# Variants of a minibinder against a DUF6922 domain-containing protein

The target is a DUF6922 domain-containing protein from Bacteroidota.

Target sequence: MFFWEFNYDRIDWMANASTVIQRVLERGSAKHWDELVRYYSKDTIINFLKERITFLPDECIDEASLFFNLNKEDMLCYKRKLSQKIPWL

Starting binder sequence: SREEAERDRREFLRFVAKLVAEADLREALGLPDVEPLRAEVEADEAAGEYRVRIQLPGPPRPTTYDVLVRLEVDDDAPPGSPGPITLSVERRQ

Backbone model:
């Protein structure tokens, strides 16, 4: 079963979840954030912010920090932006 | 209420389908990840099928792409389970 088996694999699950979480945080309304938390839980979303989501706009980083009570310094996307601002790069 | 929760759920899944389709098309075409694309969603929610029609501007006229997104939702899955939304994507030119 090409299209159904594909979506059950761990690789597809992690990539799909990362895409869903990232895009909803970027473009979703407050209701969309609530539904996202209902499906994935706060703990799962926090783990994706720490370990997998490599980019969010600055305002989304601020909003996610407040909403999840998460230090920006622990978010991968924030740490990546800091490393890109190092003058020798 | 249950009716409001179901409406919010349906709207959320349509929104997710649109976001997934846009991301897939941008990657396939090498497009920059900028403002949201113009897209329309037709849903067969009982089947978990979402047809996302995306229009790209271009010379001489807009190009339309159809992206089929299938979302399988496990309403009985515990929160934080590793696959509450299962999806697949198929593009058409």
């Amino acid at each position: 079963m090409f299209f159904w088996e594909f979506n059950y694999d761990r690789i597809d699950w992690m990539a799909n979840a990362s895409t869903v979480i990232q895009r909803v945080l970027e473009r979703g309304s407050a209701k969309h954030w609530d539904e996202l938390v209902r499906y994935y839980s706060k703990d799962t979303i926090i783990n994706f912010l720490k370990e997998r989501i490599t980019f969010l706009p600055d305002e989304c980083i601020d909003e996610a920090s407040l909403f999840f009570n998460l230090n920006k310094e622990d978010m991968l996307c924030y740490k990546r932006k800091l490393s890109q601002k190092i003058p020798w790069l | 209420s249950r009716e409001e929760a179901e409406r919010d759920r349906r709207e959320f899944l349509r929104f997710v389908a649109k976001l997934v389709a846009e991301a897939d098309l941008r990657e396939a075409l090498g497009l920059p990840d900028v403002e949201p694309l113009r897209a329309e969603v037709e849903a067969d929610e009982a089947a978990g099928e979402y047809r996302v029609r995306i229009q790209l501007p271009g010379p001489p006229r807009p190009t339309t792409y159809d992206v089929l997104v299938r979302l399988e939702v496990d309403d009985d899955a515990p929160p934080g389970s590793p696959g509450p939304i299962t999806l697949s994507v198929e593009r058409r030119q």

All structures and outcomes here are computed rather than measured, and real binding may differ.

## Helix 1 and the target surface around H32

The starting binder is our first template, the design against which mutants are judged. With E11A, predicted affinity is similar to the template's. Binder E11 hydrogen-bonds to target H32 and rests against it, whereas alanine hardly reaches it. That hydrogen bond seems to add little, and the template stays as it is.

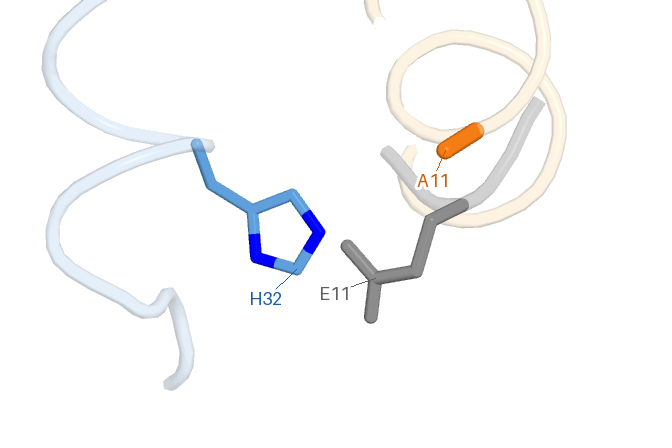
E11A beside target H32, with the old side chain in gray, the new one in orange and target residues in blue. In every panel, a dashed line is a polar contact in that particular model; the discussion ignores those that don't recur across predictions.

The D8E/L87V mutant and the template are predicted to bind about equally. Glutamate at binder position 8 preserves aspartate's salt bridge to target K31. On strand 4, binder L87 contacts target N16 and makes a backbone hydrogen bond to N7, while valine only grazes N16 and V20 in a shifted pose. Neither mutation is kept.

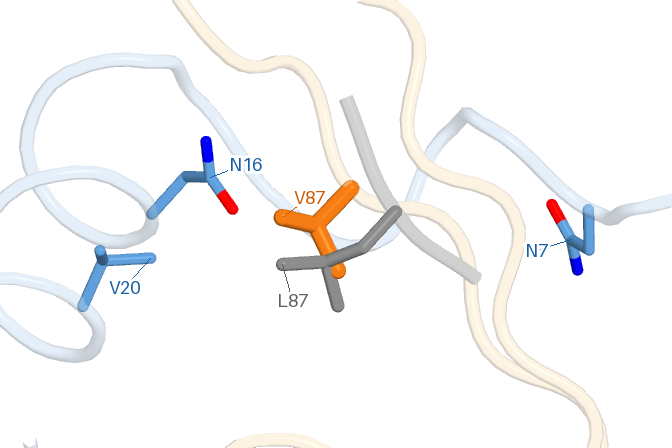
L87V with target N7, N16 and V20.

For F12G/D33E, predicted affinity falls sharply. Binder F12 nestles among target V24, H32, E35, L36 and Y39, and binder D33 forms salt bridges with target R23 and R27. The mutant cannot be placed reliably, so its contacts are unknown. Glycine removes the ring and tends to loosen helices, making it the likelier cause, but this pair cannot separate the two effects.

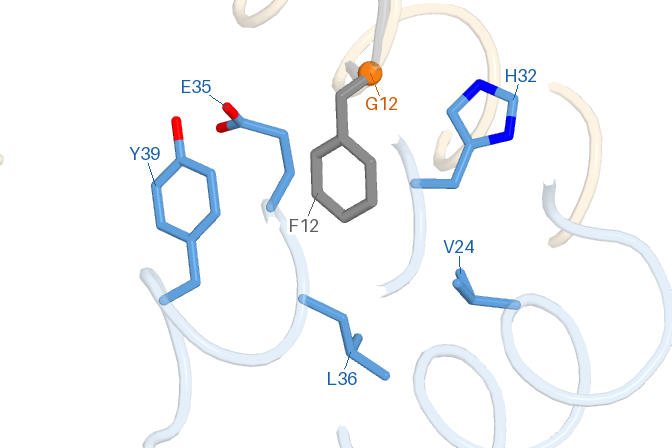
F12G laid onto the template's pose, with target V24, H32, E35, L36 and Y39.

With F12M alone, expected affinity is far lower than the template's. Methionine reaches the same target residues as phenylalanine, and the shifted pose even adds contacts, including binder R70 against target F6. The contacts therefore do not explain the loss. A flat, rigid ring may fill this site better than a flexible chain does, and F12 stays.

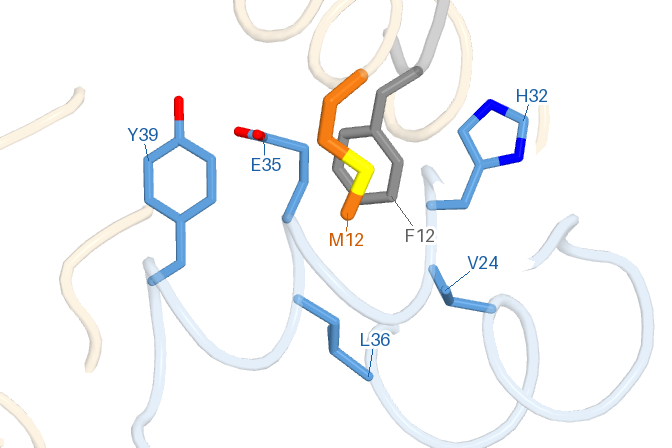
F12M among target V24, H32, E35, L36 and Y39.

## The target's arginines and tyrosines

L19R and the template bind about equally in the prediction. Binder L19 lies against target R23 and V24. Arginine instead lies against the like-charged R23 and R27, but also forms a salt bridge with target E26, which may offset the repulsion. The pose shifts, binder E22 loses its bridge to target R27, and binder D75 gains a hydrogen bond to target Y39. The template is unchanged.

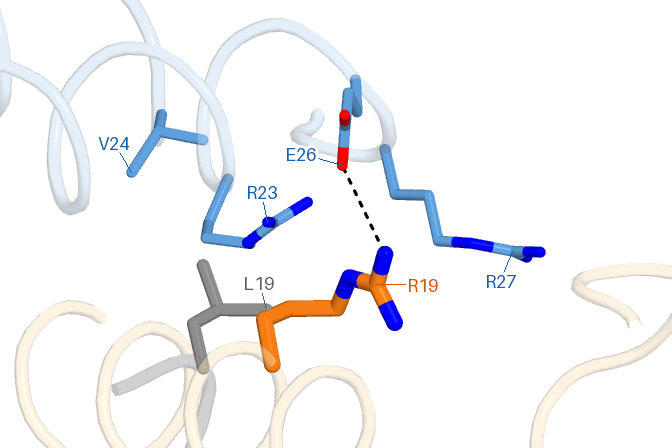
L19R with target R23, V24, E26 and R27.

For E11Y/P84I, computed affinity declines. Tyrosine still leans on target H32 without the hydrogen bond, and isoleucine keeps proline's contacts with target Y39 and Y40. Nearby, however, binder I85 loses target Y39 and binder L87 loses target N16. Since E11A gives up the same hydrogen bond harmlessly, the trouble may be a loop that needs proline's stiffness, although tyrosine's bulk could also matter.

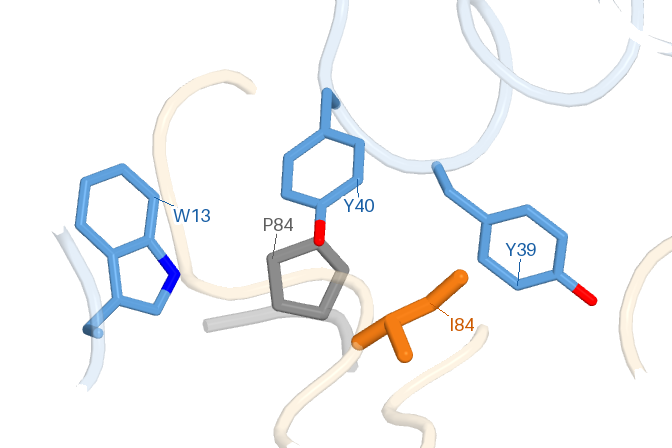
P84I with target W13, Y39 and Y40.

L13M/P79F has a modelled affinity close to the template's. Both original residues only skim the target. In a shifted pose, binder M13 now sits against target Y39, and binder F79 against target R38 and Y39. Extra contact does not always bring a benefit, and the pair is set aside.

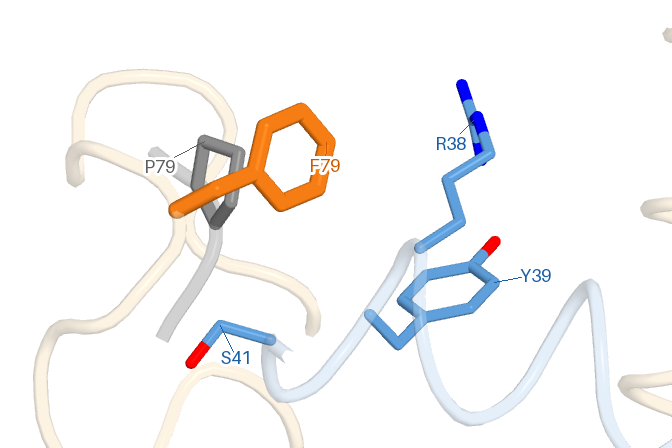
P79F with target R38, Y39 and S41.

Against the template, L19E/A28R is predicted to bind more tightly. Where leucine offered only a nonpolar surface to target R23 and V24, binder E19 lies along target R23 and R27 and forms salt bridges with both. Binder E22 also gains a bridge to target R23, and binder D75 a hydrogen bond to target Y39, though binder R26 comes near the like-charged R23.

Position 28 makes no lasting target contact as either alanine or arginine. Charge pairing at position 19 is thus the plausible explanation, but neither mutation is tested alone. This mutant becomes the template.

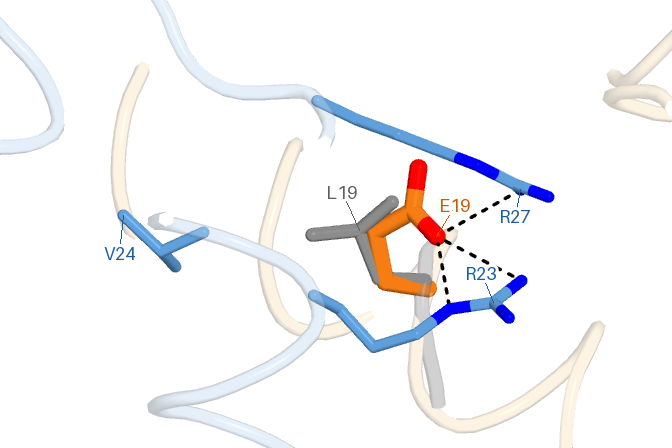
L19E with target R23, V24 and R27.

## Helix 1 and the binder's strands

For F12M/V73E, predicted affinity drops steeply, and no trustworthy pose emerges. In the template, binder F12 and V73 both touch target Y39. F12M was already very costly on the earlier template and may be enough to explain this result. Placing a charge against the tyrosine ring could add to the damage, but its share is unknown.

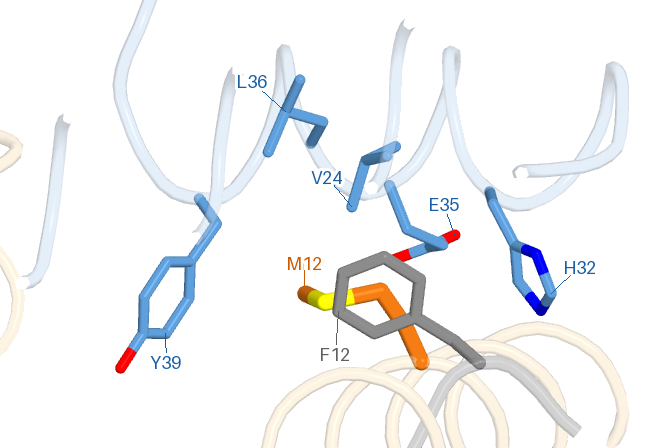
F12M, from the F12M/V73E mutant, with target V24, H32, E35, L36 and Y39.

With R91I, expected affinity is much like the template's. This binder loop position has no persistent target contact with either side chain, which probably explains why trading a charge for a hydrocarbon matters so little. R91 is retained.

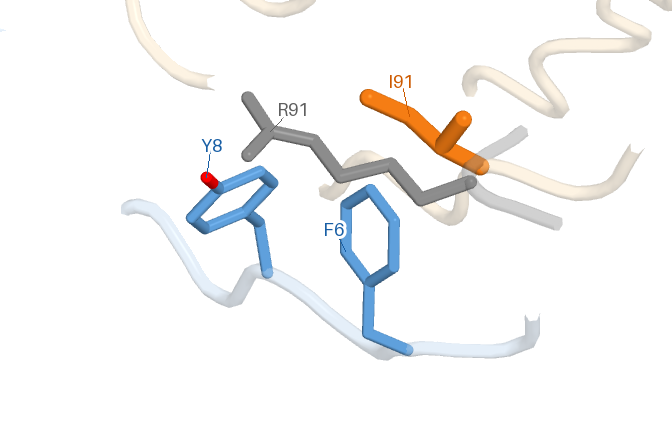
R91I with target F6 and Y8.

Compared with the template, F12L/V89H is predicted to bind far more weakly. Leucine keeps target H32 and E35 but loses V24, L36 and Y39, the more hydrophobic part of the site. Binder position 89 only brushes the target before and after. The pose shifts and other contacts go, including the bridge from binder E22 to target R23. The missing ring is again the likely cause, though V89H may contribute.

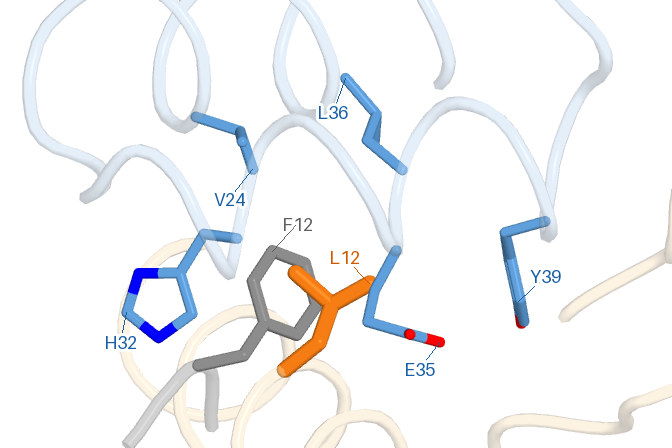
F12L with target V24, H32, E35, L36 and Y39.

For D8L/V16E, computed affinity declines severely, and the mutant's placement is uncertain. In the template, binder D8 pairs with target K31, and binder V16 rests on target V20. Leucine cannot form that salt bridge, and glutamate brings a charge to a nonpolar contact, so either mutation could be harmful.

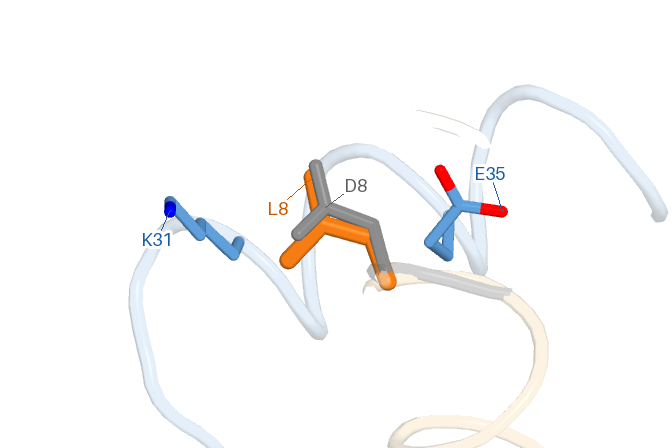
D8L laid onto the template's pose, with target K31 and E35.

E22V/E72G has a far lower predicted affinity than the template. Binder E22 bridges to target R23 and R27, and binder E72 to target R10. Valine makes no stable contact, and glycine only grazes target Y39. The pose also shifts, taking binder F12 away from target V24. Lost charge pairing and a strand loosened by glycine are both plausible causes, and both glutamates stay.

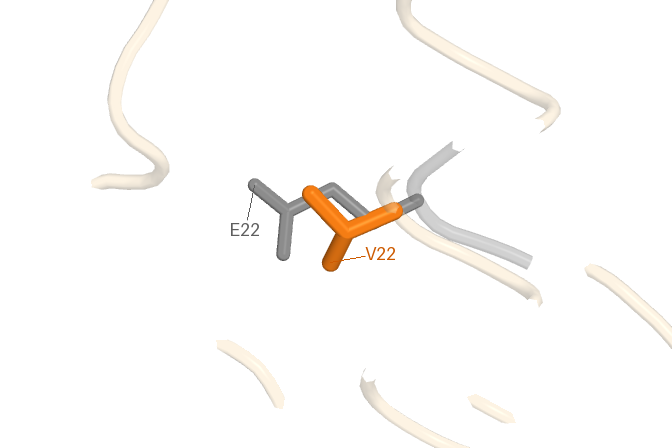
E22V, with the template binder laid onto the mutant's pose.

D8L alone is expected to bind more weakly than the template. The salt bridge to target K31 disappears, and leucine scarcely meets K31 or E35. Binder E11 gains a hydrogen bond to target H32, apparently without making up the difference. The loss is smaller than with D8L/V16E, which suggests that V16E does harm of its own in that pair. D8 is kept.

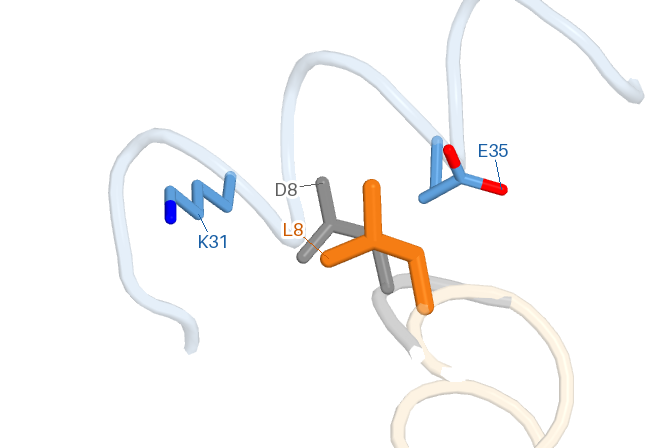
D8L with target K31 and E35.

## Strand 4 and its neighbors

For S88E, predicted affinity holds steady. Serine lightly touches target D9, and glutamate is just as marginal against target F6. The backbone hydrogen bond between binder G80 and target Y40 is lost at no evident net cost. The mutation is not carried forward.

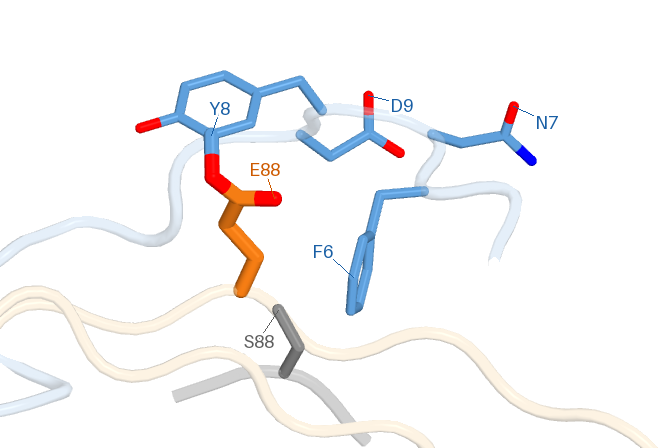
S88E with target F6, N7, Y8 and D9.

With L87F, modelled affinity is higher than the template's. Here leucine contacts only target N16, whereas phenylalanine spreads across N16, T19 and V20 and adds a backbone hydrogen bond to N16. Binder E11 also regains its hydrogen bond to target H32. Since valine was tolerated in D8E/L87V, leucine probably contributes little, while the larger ring reaches surface that neither smaller residue covers well. This mutant becomes the template.

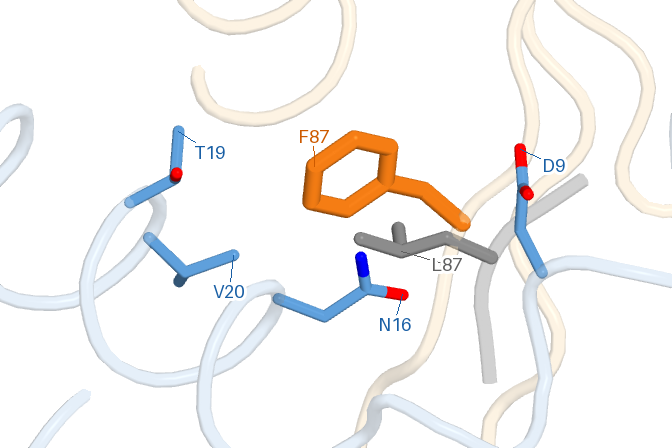
L87F with target D9, N16, T19 and V20.

L68V/E90R and the template are predicted to bind about the same. Neither binder position holds a consistent target contact before or after mutation, which fits the unchanged outcome. Neither mutation is adopted.

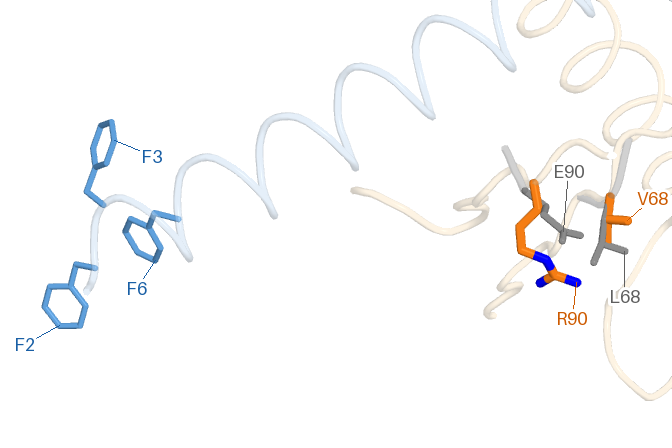
L68V/E90R with target F2, F3 and F6.

## The whole interface

The best design overall carries L19E/A28R/L87F. It is predicted to bind far better than the starting binder, and its interface is modelled with confidence.

Its sequence is: SREEAERDRREFLRFVAKEVAEADLRERLGLPDVEPLRAEVEADEAAGEYRVRIQLPGPPRPTTYDVLVRLEVDDDAPPGSPGPITFSVERRQ

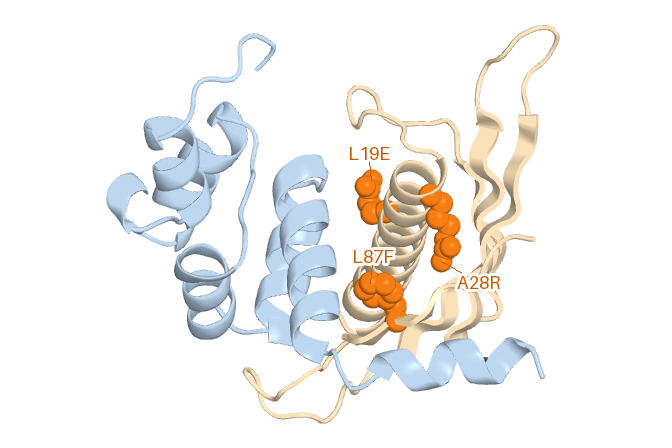
The final complex, with the target in pale blue, the binder in pale orange and side chains that differ from the start as orange spheres.

The predictions favor a binder whose helix 1 presents a hydrophobic face, with phenylalanine at position 12 among target V24, H32, L36 and Y39, F15 alongside, and a nonpolar residue at 16 against target V20. Every replacement tried for F12 fares much worse, even methionine. On strand 4, they favor another phenylalanine at 87, covering target N16, T19 and V20.

Around these contacts, the predictions favor acidic side chains facing the target's basic ones: aspartate or glutamate at binder position 8 for target K31, and binder E19, E22 and D33 for the target's R23 and R27 patch. The evidence for those last three comes from contacts and paired mutations, so it is less direct, as is the case for keeping binder E72 and P84.

The changes to avoid are removing the ring at 12, removing the acid at 8 and, probably, placing a charge at 16. Binder positions with little or no target contact, such as 68, 88, 90 and 91, accept the mutations tried but offer no predicted gain.